Swapping residues in a minibinder against peptidylprolyl isomerase

The target was a eukaryotic peptidylprolyl isomerase: MIMGVTVERISPGDGVTFPQKGDTVTIHYVGTLVDGGKKFDSSRDRGVPFQTEIGTGKVIRGWDEGVPKLSLGEKAKLITTPEFAYGTRGFPPVIPPNAALLFEVELLAINGPPIPRGAVKGPKDPQ

The starting binder was: EEEEEEEEEEEEEEEEKEGSPLPQQELRIIAKYLMEKMKEGKEEEAIKSIEKAGFSVAELRQLRRYLRRYPGLGRIRRYLRRLVRAKAQ

Folding the sequences together gives this model.
């Protein structure tokens, strides 16, 4: 794979509603290392979807460029080169240097209701 | 120690306005790893992983701010404060 992200479709979405730059997306995902298939992260294991602004550098580049290619409700695999993920540094106890990653994602919502933050919310959080 | 957390939250809120060097997914991965090591009683291994990763001062500050979400990581957050202070000299 050349530097970038590849989208392998699993289950179609609505085919018409796509995230735009700056939208907030709600996603379930399972992340595995391409090499060896070891799972390193999963929102499904946590039972809480991941919610993030897309297209603005809040997440890895593979998501910023890959997630907008999914329509609402779509399940797909995002396969990223290291440069579009955690690069040469990684976090070696979990993500090796230069690791290509596979994310099985499901696009649950675009600009949907906020996910509750949970018990560790900071005391100075604005209303 | 509660007073230290309040002071640090004020500093970290200001830094969040300027953007984050680490992606949110990576912060979560690091936090989960550190929580697992602390639950296993392996604080030294957790600290070593942070040292070996080679984070910048800005990344360490961001990580410390993010770990506020995890009450069980107070000792790690205090270690990170000291590490940031040492590197910022």
């Amino acid at each position: 794979m050349i530097m970038g992200v590849t989208v392998e479709r699993i289950s179609p979405g609505d085919g018409v509603t796509f995230p735009q730059k700056g939208d907030t997306v709600t996603i379930h995902y399972v992340g595995t290392l391409v090499d060896g298939g070891k799972k390193f992260d999963s929102s499904r294991d946590r039972g809480v979807p991941f919610q993030t602004e897309i297209g603005t550098g809040k997440v890895i580049r593979g998501w910023d460029e890959g997630v907008p290619k999914l329509s609402l409700g779509e399940k797909a695999k995002l396969i990223t080169t290291p440069e579009f993920a955690y690069g040469t540094r990684g976090f070696p106890p979990v993500i090796p240097p230069n690791a290509a990653l596979l994310f099985e994602v499901e696009l649950l919502a675009i600009n949907g209701p906020p996910i509750p933050r949970g018990a560790v919310k900071g005391p100075k959080d604005p209303q | 120690e509660e007073e230290e957390e309040e002071e640090e939250e004020e500093e970290e809120e200001e830094e969040e306005k300027e953007g984050s060097p680490l992606p949110q997914q990576e912060l979560r991965i690091i936090a989960k790893y550190l929580m697992e090591k602390m639950k296993e009683g392996k604080e030294e291994e957790a600290i070593k992983s942070i040292e070996k990763a080679g984070f910048s001062v800005a990344e360490l500050r961001q990580l410390r701010r993010y770990l506020r979400r995890y009450p069980g990581l107070g000792r790690i957050r205090r270690y990170l404060r000291r590490l940031v202070r040492a590197k910022a000299q």

All structures and binding outcomes here were computed, not measured.

Mutant 1. The starting binder received Q25D and R65Y. Q25 had rested against the target's F50, V59, I60 and W63 and hydrogen-bonded to the I60 backbone, while R65 had no lasting contact. Through these swaps, predicted affinity fell sharply. No reliable complex emerged. Placing a charge among hydrophobic residues can be costly, but neither swap was tested alone.

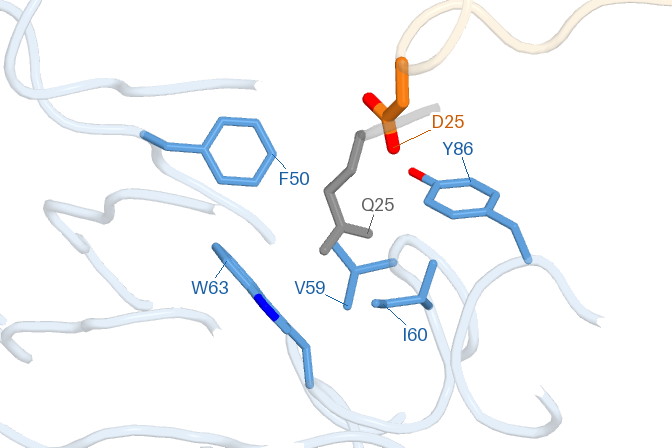
Q25D beside the target's F50, V59, I60, W63 and Y86, with the old side chain gray, the new one orange and target residues blue. Only one of the repeated predictions is pictured each time, with dashes for its possible hydrogen bonds; the text counts only contacts that most of the models share.

Mutant 2. Q25D was next paired with E26L, again on the starting binder. E26 had touched the target's Y86 and formed a salt bridge with its R89. The prediction placed this pair far above the running best, and both swaps were kept. D25 retained the backbone bond to the target's I60 and added a hydrogen bond to Y86. L26 gave up the salt bridge but stayed against Y86, and the binder's S49 reached the target's F91. Leucine probably suited this aromatic surface, and since Q25D also appeared in mutant 1, its effect seemed to depend on context.

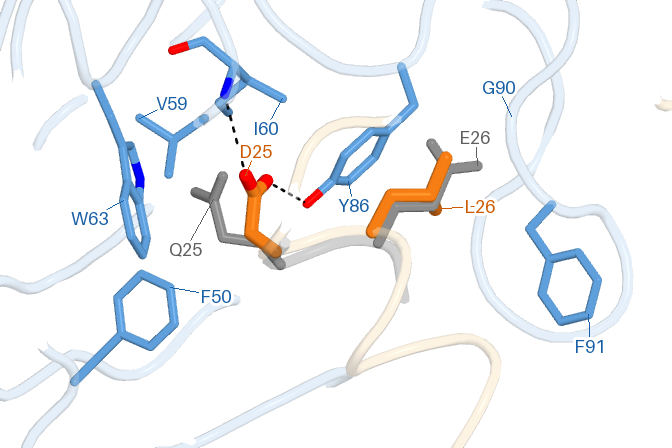
Q25D and E26L with the target's V59, I60, W63, Y86 and F91.

Mutant 3. D25P was combined with A53L. D25 had hydrogen-bonded to the target's I60 and Y86, and A53 had lain against its F91. Under these swaps, the modelled interface became much weaker. The binder could not be placed with confidence. Proline cannot make aspartate's side-chain hydrogen bonds, and leucine may have been too large for alanine's space.

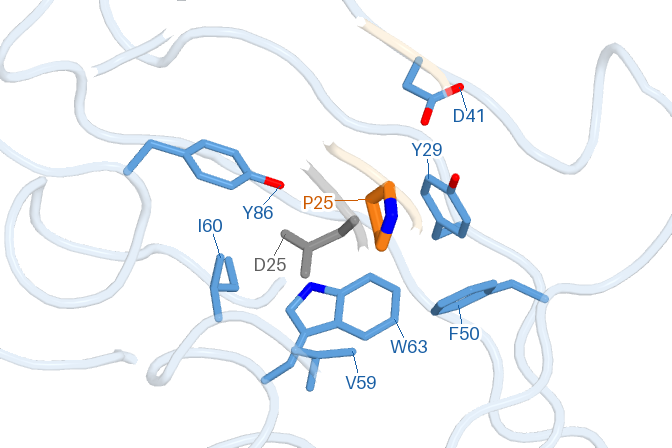
D25P among the target's F50, V59, I60, W63 and Y86.

Mutant 4. This mutant carried D25E, L26I and I30E. D25 had bonded to the target's I60 and Y86, L26 had touched Y86, and I30 had touched F91. Introducing the three brought a steep decline in predicted binding, with no dependable complex. The longer acid may have overshot D25's partners, isoleucine may have fitted the helix less well, or the charge at position 30 may have suited an aromatic ring poorly.

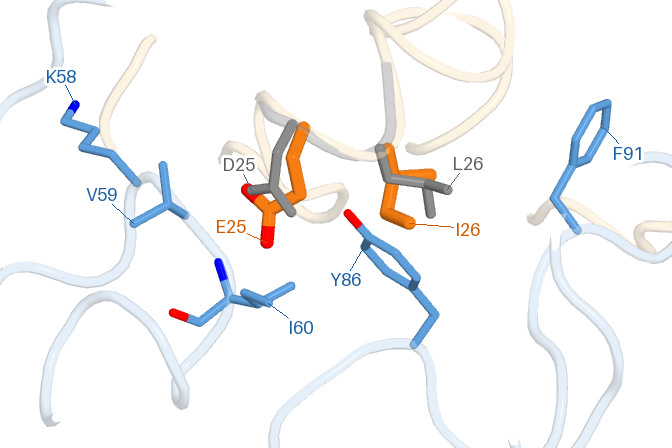
D25E and L26I, laid onto the earlier design's pose, near the target's V59, I60, Y86 and F91.

Mutant 5. I30K and F55M altered residues that both met the target's F91, with F55 also lying along its R89. For this mutant, predicted affinity dropped far below that of the running best, and the binding geometry was uncertain. As in mutant 4, a charge had replaced I30, which suggested a need for nonpolar contact there. Losing the ring of F55 could equally have been responsible.

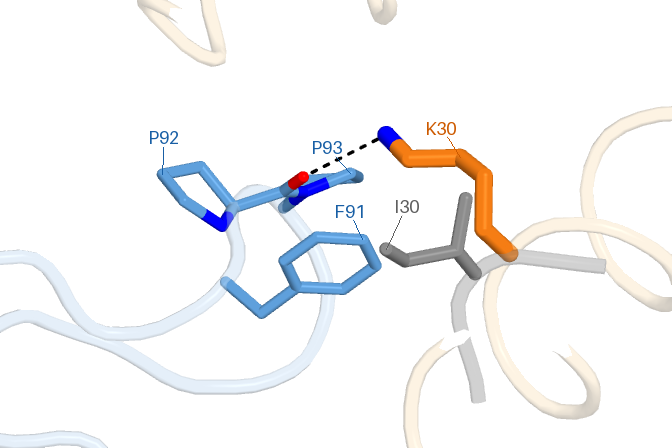
I30K next to the target's F91, P92 and P93.

Mutant 6. P23S came with R65Y and L80I. P23, in the loop before the binder's second helix, had touched the target's V59, I60 and Y86, whereas R65 and L80 had no steady partners there. With these swaps in place, the binder was predicted to outperform the running best, and all were carried forward. S23 stayed against the target's V59 and I60, and the other two remained off the interface. The contacts did not explain the gain, though a more flexible loop may have helped. R65Y, also present in mutant 1, was evidently tolerable here.

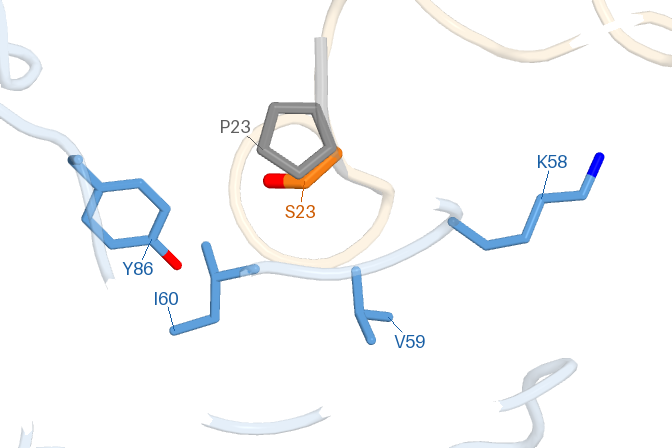
P23S alongside the target's K58, V59, I60 and Y86.

Mutant 7. The swaps were L22Y, R28N and A53M. L22 had grazed the target's R89, A53 had grazed R89 and F91, and R28 had pressed against the like-charged R46. Through this combination, expected affinity fell steeply, and no trustworthy complex was found. Removing charge repulsion would ordinarily help, so the added bulk at position 22 or 53 was suspect, as was asparagine's low helix propensity.

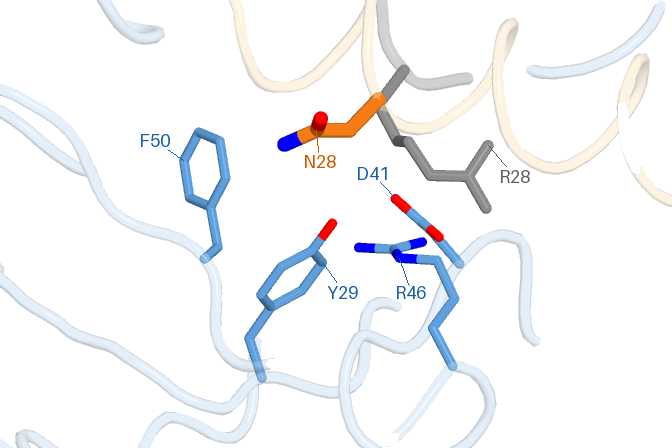
R28N facing the target's Y29, D41, R46 and F50.

Mutant 8. R28P was paired with S49T. R28 had sat close to the target's R46, and S49 against its F91. The prediction put this mutant above the running best, which it replaced. P28 still touched R46 but without a positive charge, T49 still touched F91, and the binder's A53 gained a backbone hydrogen bond to the target's R89. Relief of repulsion and threonine's extra methyl group were both plausible contributors, although mutant 7 had shown that removing the charge guaranteed nothing. Proline was perhaps tolerated because it lay fairly near the start of the helix.

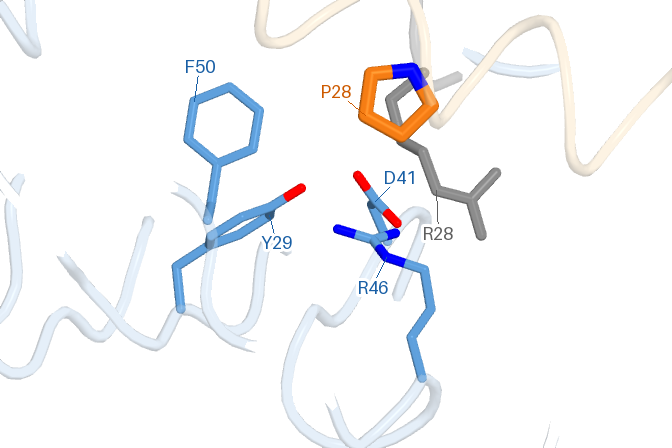
R28P with the target's Y29, D41, R46 and F50.

Mutant 9. Q24S and Y33V shortened two side chains. Q24 had hydrogen-bonded to the target's T52 and, backbone to backbone, to K58, while Y33 had covered its F91, P93 and V94. Under these swaps, the predicted interface weakened greatly, leaving no credible binding mode. Serine was probably too short to reach T52, and valine too small to cover the hydrophobic loop.

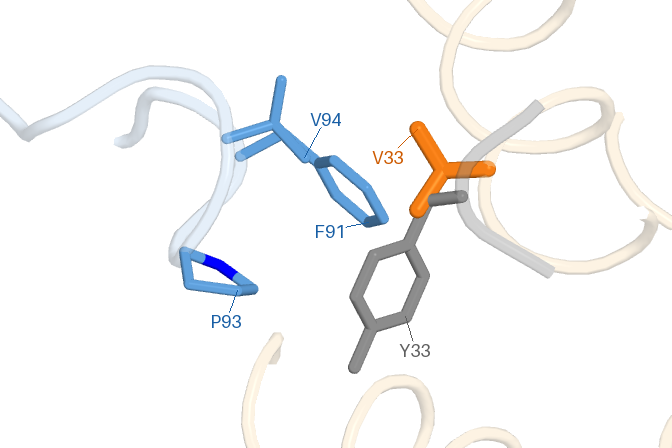
Y33V, laid onto the earlier design's pose, by the target's F91, P93 and V94.

Mutant 10. P21G and R82E changed binder residues with no persistent target contact. Introducing them gave essentially no shift in predicted binding, and the running best stood. Neither new residue reached the target. The bond from the binder's A53 to the target's R89 disappeared, suggesting that it mattered little.

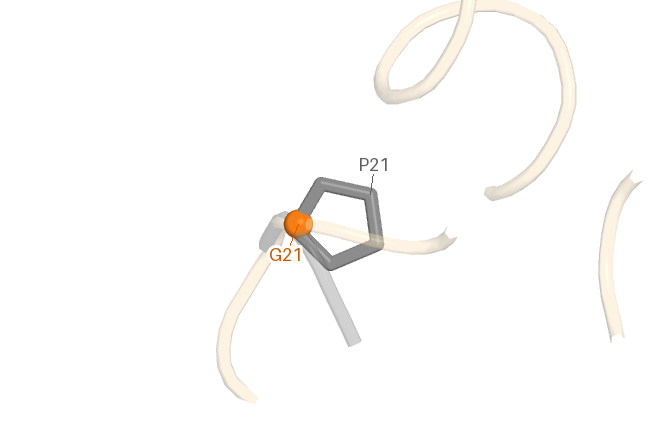
P21G, with no target residue close enough to be drawn.

Mutant 11. I29V was combined with G74R. I29 had nestled among the target's F40, D41, Y86 and V94, and G74 lay off the interface. For this mutant, predicted affinity stayed about level with the running best, so neither swap was kept. V29 lost Y86 but held its other partners, and R74 found none. The smaller hydrophobic side chain apparently filled the site adequately.

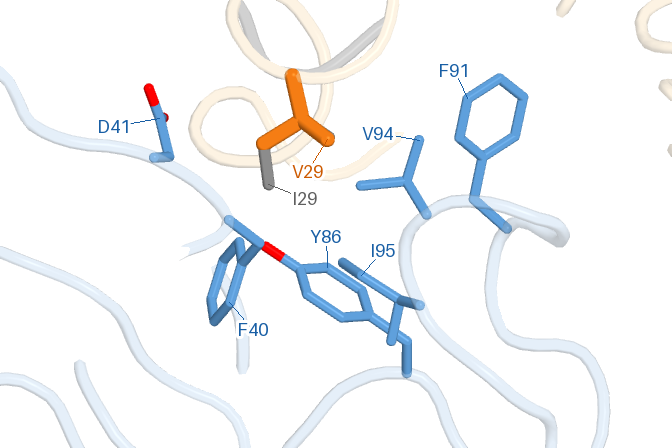
I29V among the target's F40, D41, Y86 and V94.

Mutant 12. I29V was tried with G72E, which changed a binder loop residue lacking any steady target contact. With this pair in place, the binder was predicted to roughly match the running best, which was retained. V29 again touched the target's F40, D41 and V94 but not Y86, and E72 stayed clear. This supported the view that the contact between I29 and the target's Y86 was dispensable.

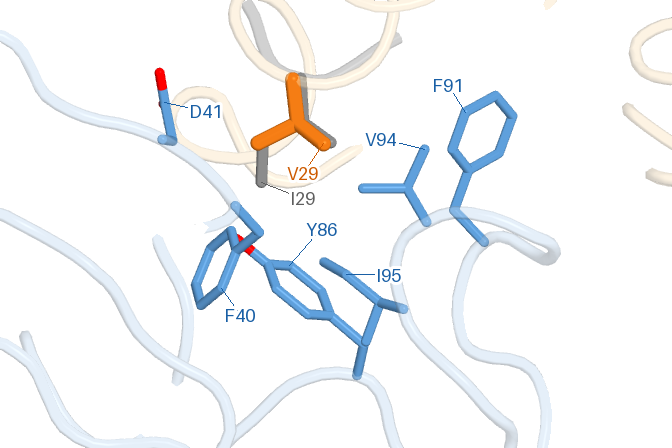
I29V beside the target's F40, D41, Y86, V94 and I95.

Mutant 13. I29V was now joined by K17E and V84I, at positions in the binder's first and last helices that had no stable target contact. Through these swaps, computed affinity fell heavily, and the complex could not be modelled reliably. Because I29V had been tolerated twice, the other swaps or the combination were the likelier cause. The contacts offered no explanation.

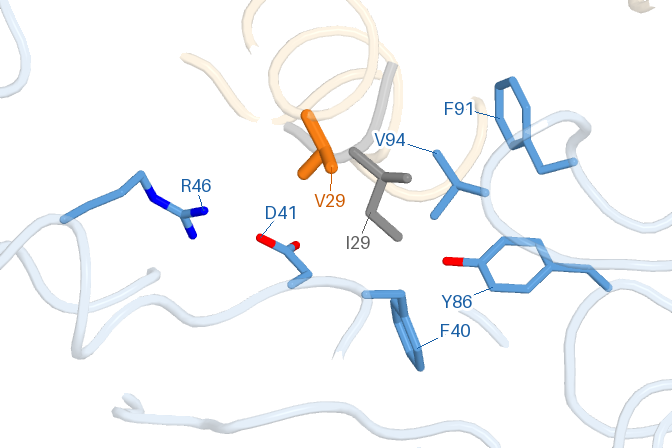
I29V near the target's F40, D41, R46, Y86 and V94.

Mutant 14. This mutant carried S23D, L26V and F55Y. S23 had touched the target's V59, L26 its Y86 and F91, and F55 its R89 and F91. The prediction placed it far below the running best, without a settled binding geometry. Aspartate put a charge beside a nonpolar residue, valine offered less reach than leucine, and tyrosine added a hydroxyl group to accommodate. Any of these could have mattered.

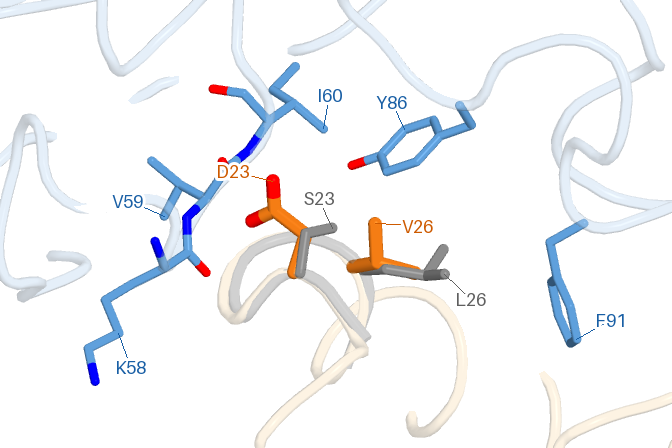
S23D and L26V, laid onto the earlier design's pose, with the target's K58, V59, Y86 and F91.

Mutant 15. P28L and I30F enlarged residues that had met the target's R46 and F91, respectively. Under this pair, the modelled interface became far weaker, and no convincing complex formed. Both new residues were nonpolar, so crowding or an altered helix shape seemed likelier than a mismatch in polarity.

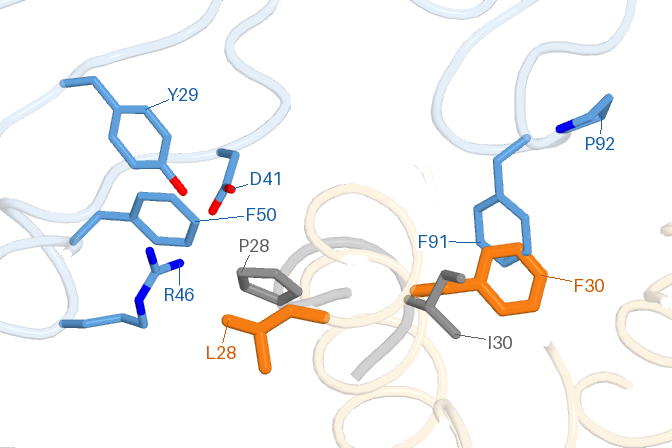
P28L and I30F, laid onto the earlier design's pose, by the target's R46, F50, F91 and P92.

Mutant 16. L26W came with G54P. L26 had lain against the target's Y86 and F91, and G54, in a binder loop, had brushed its R89. Introducing these swaps produced a large decline in predicted binding, with the binder's placement left uncertain. Tryptophan may have overfilled leucine's space, or proline may have forbidden a backbone turn that glycine allowed.

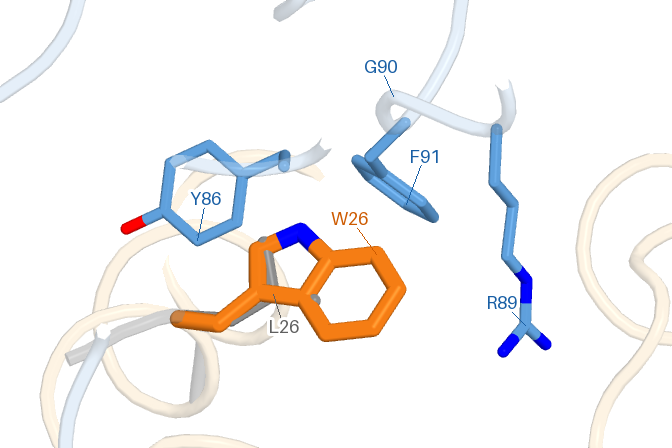
L26W, laid onto the earlier design's pose, against the target's Y86, R89, G90 and F91.

The best design overall was mutant 8, which carried P23S, Q25D, E26L, R28P, S49T, R65Y and L80I. It had a confidently modelled interface and was predicted to bind far better than the starting binder: EEEEEEEEEEEEEEEEKEGSPLSQDLLPIIAKYLMEKMKEGKEEEAIKTIEKAGFSVAELRQLRYYLRRYPGLGRIRRYIRRLVRAKAQ

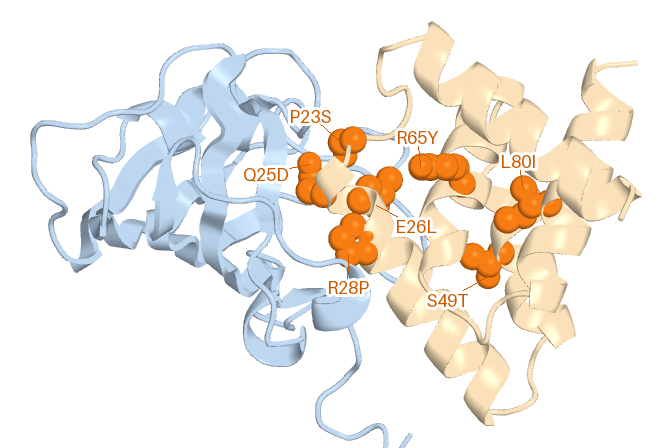
The whole final complex, with the target pale blue, the binder pale orange and the side chains that differ from the start as orange spheres.

The predictions favored an interface centered on the binder's second helix. Its polar anchors were Q24, bonded to the target's T52 and K58, and the short acid D25, bonded to the target's I60 backbone and Y86 when accompanied by L26. Just before them, a small serine sat well against the target's V59.

Around the target's F40, Y86, F91, P93 and V94, the predictions favored hydrophobic side chains of fitting size: leucine at binder position 26, isoleucine or valine at 29, isoleucine at 30, and aromatic rings at 33 and 55. Small residues at binder positions 49 and 53 completed this patch, and the binder's E59 formed a salt bridge with the target's R89. Opposite the target's R46, the favored residue at binder position 28 was an uncharged proline.

The changes to avoid appeared to be charge at position 30, added bulk at 26, 30 or 53, shortening of Q24 or Y33, and replacement of D25. Every mutant combined several swaps, so these preferences remained inferences.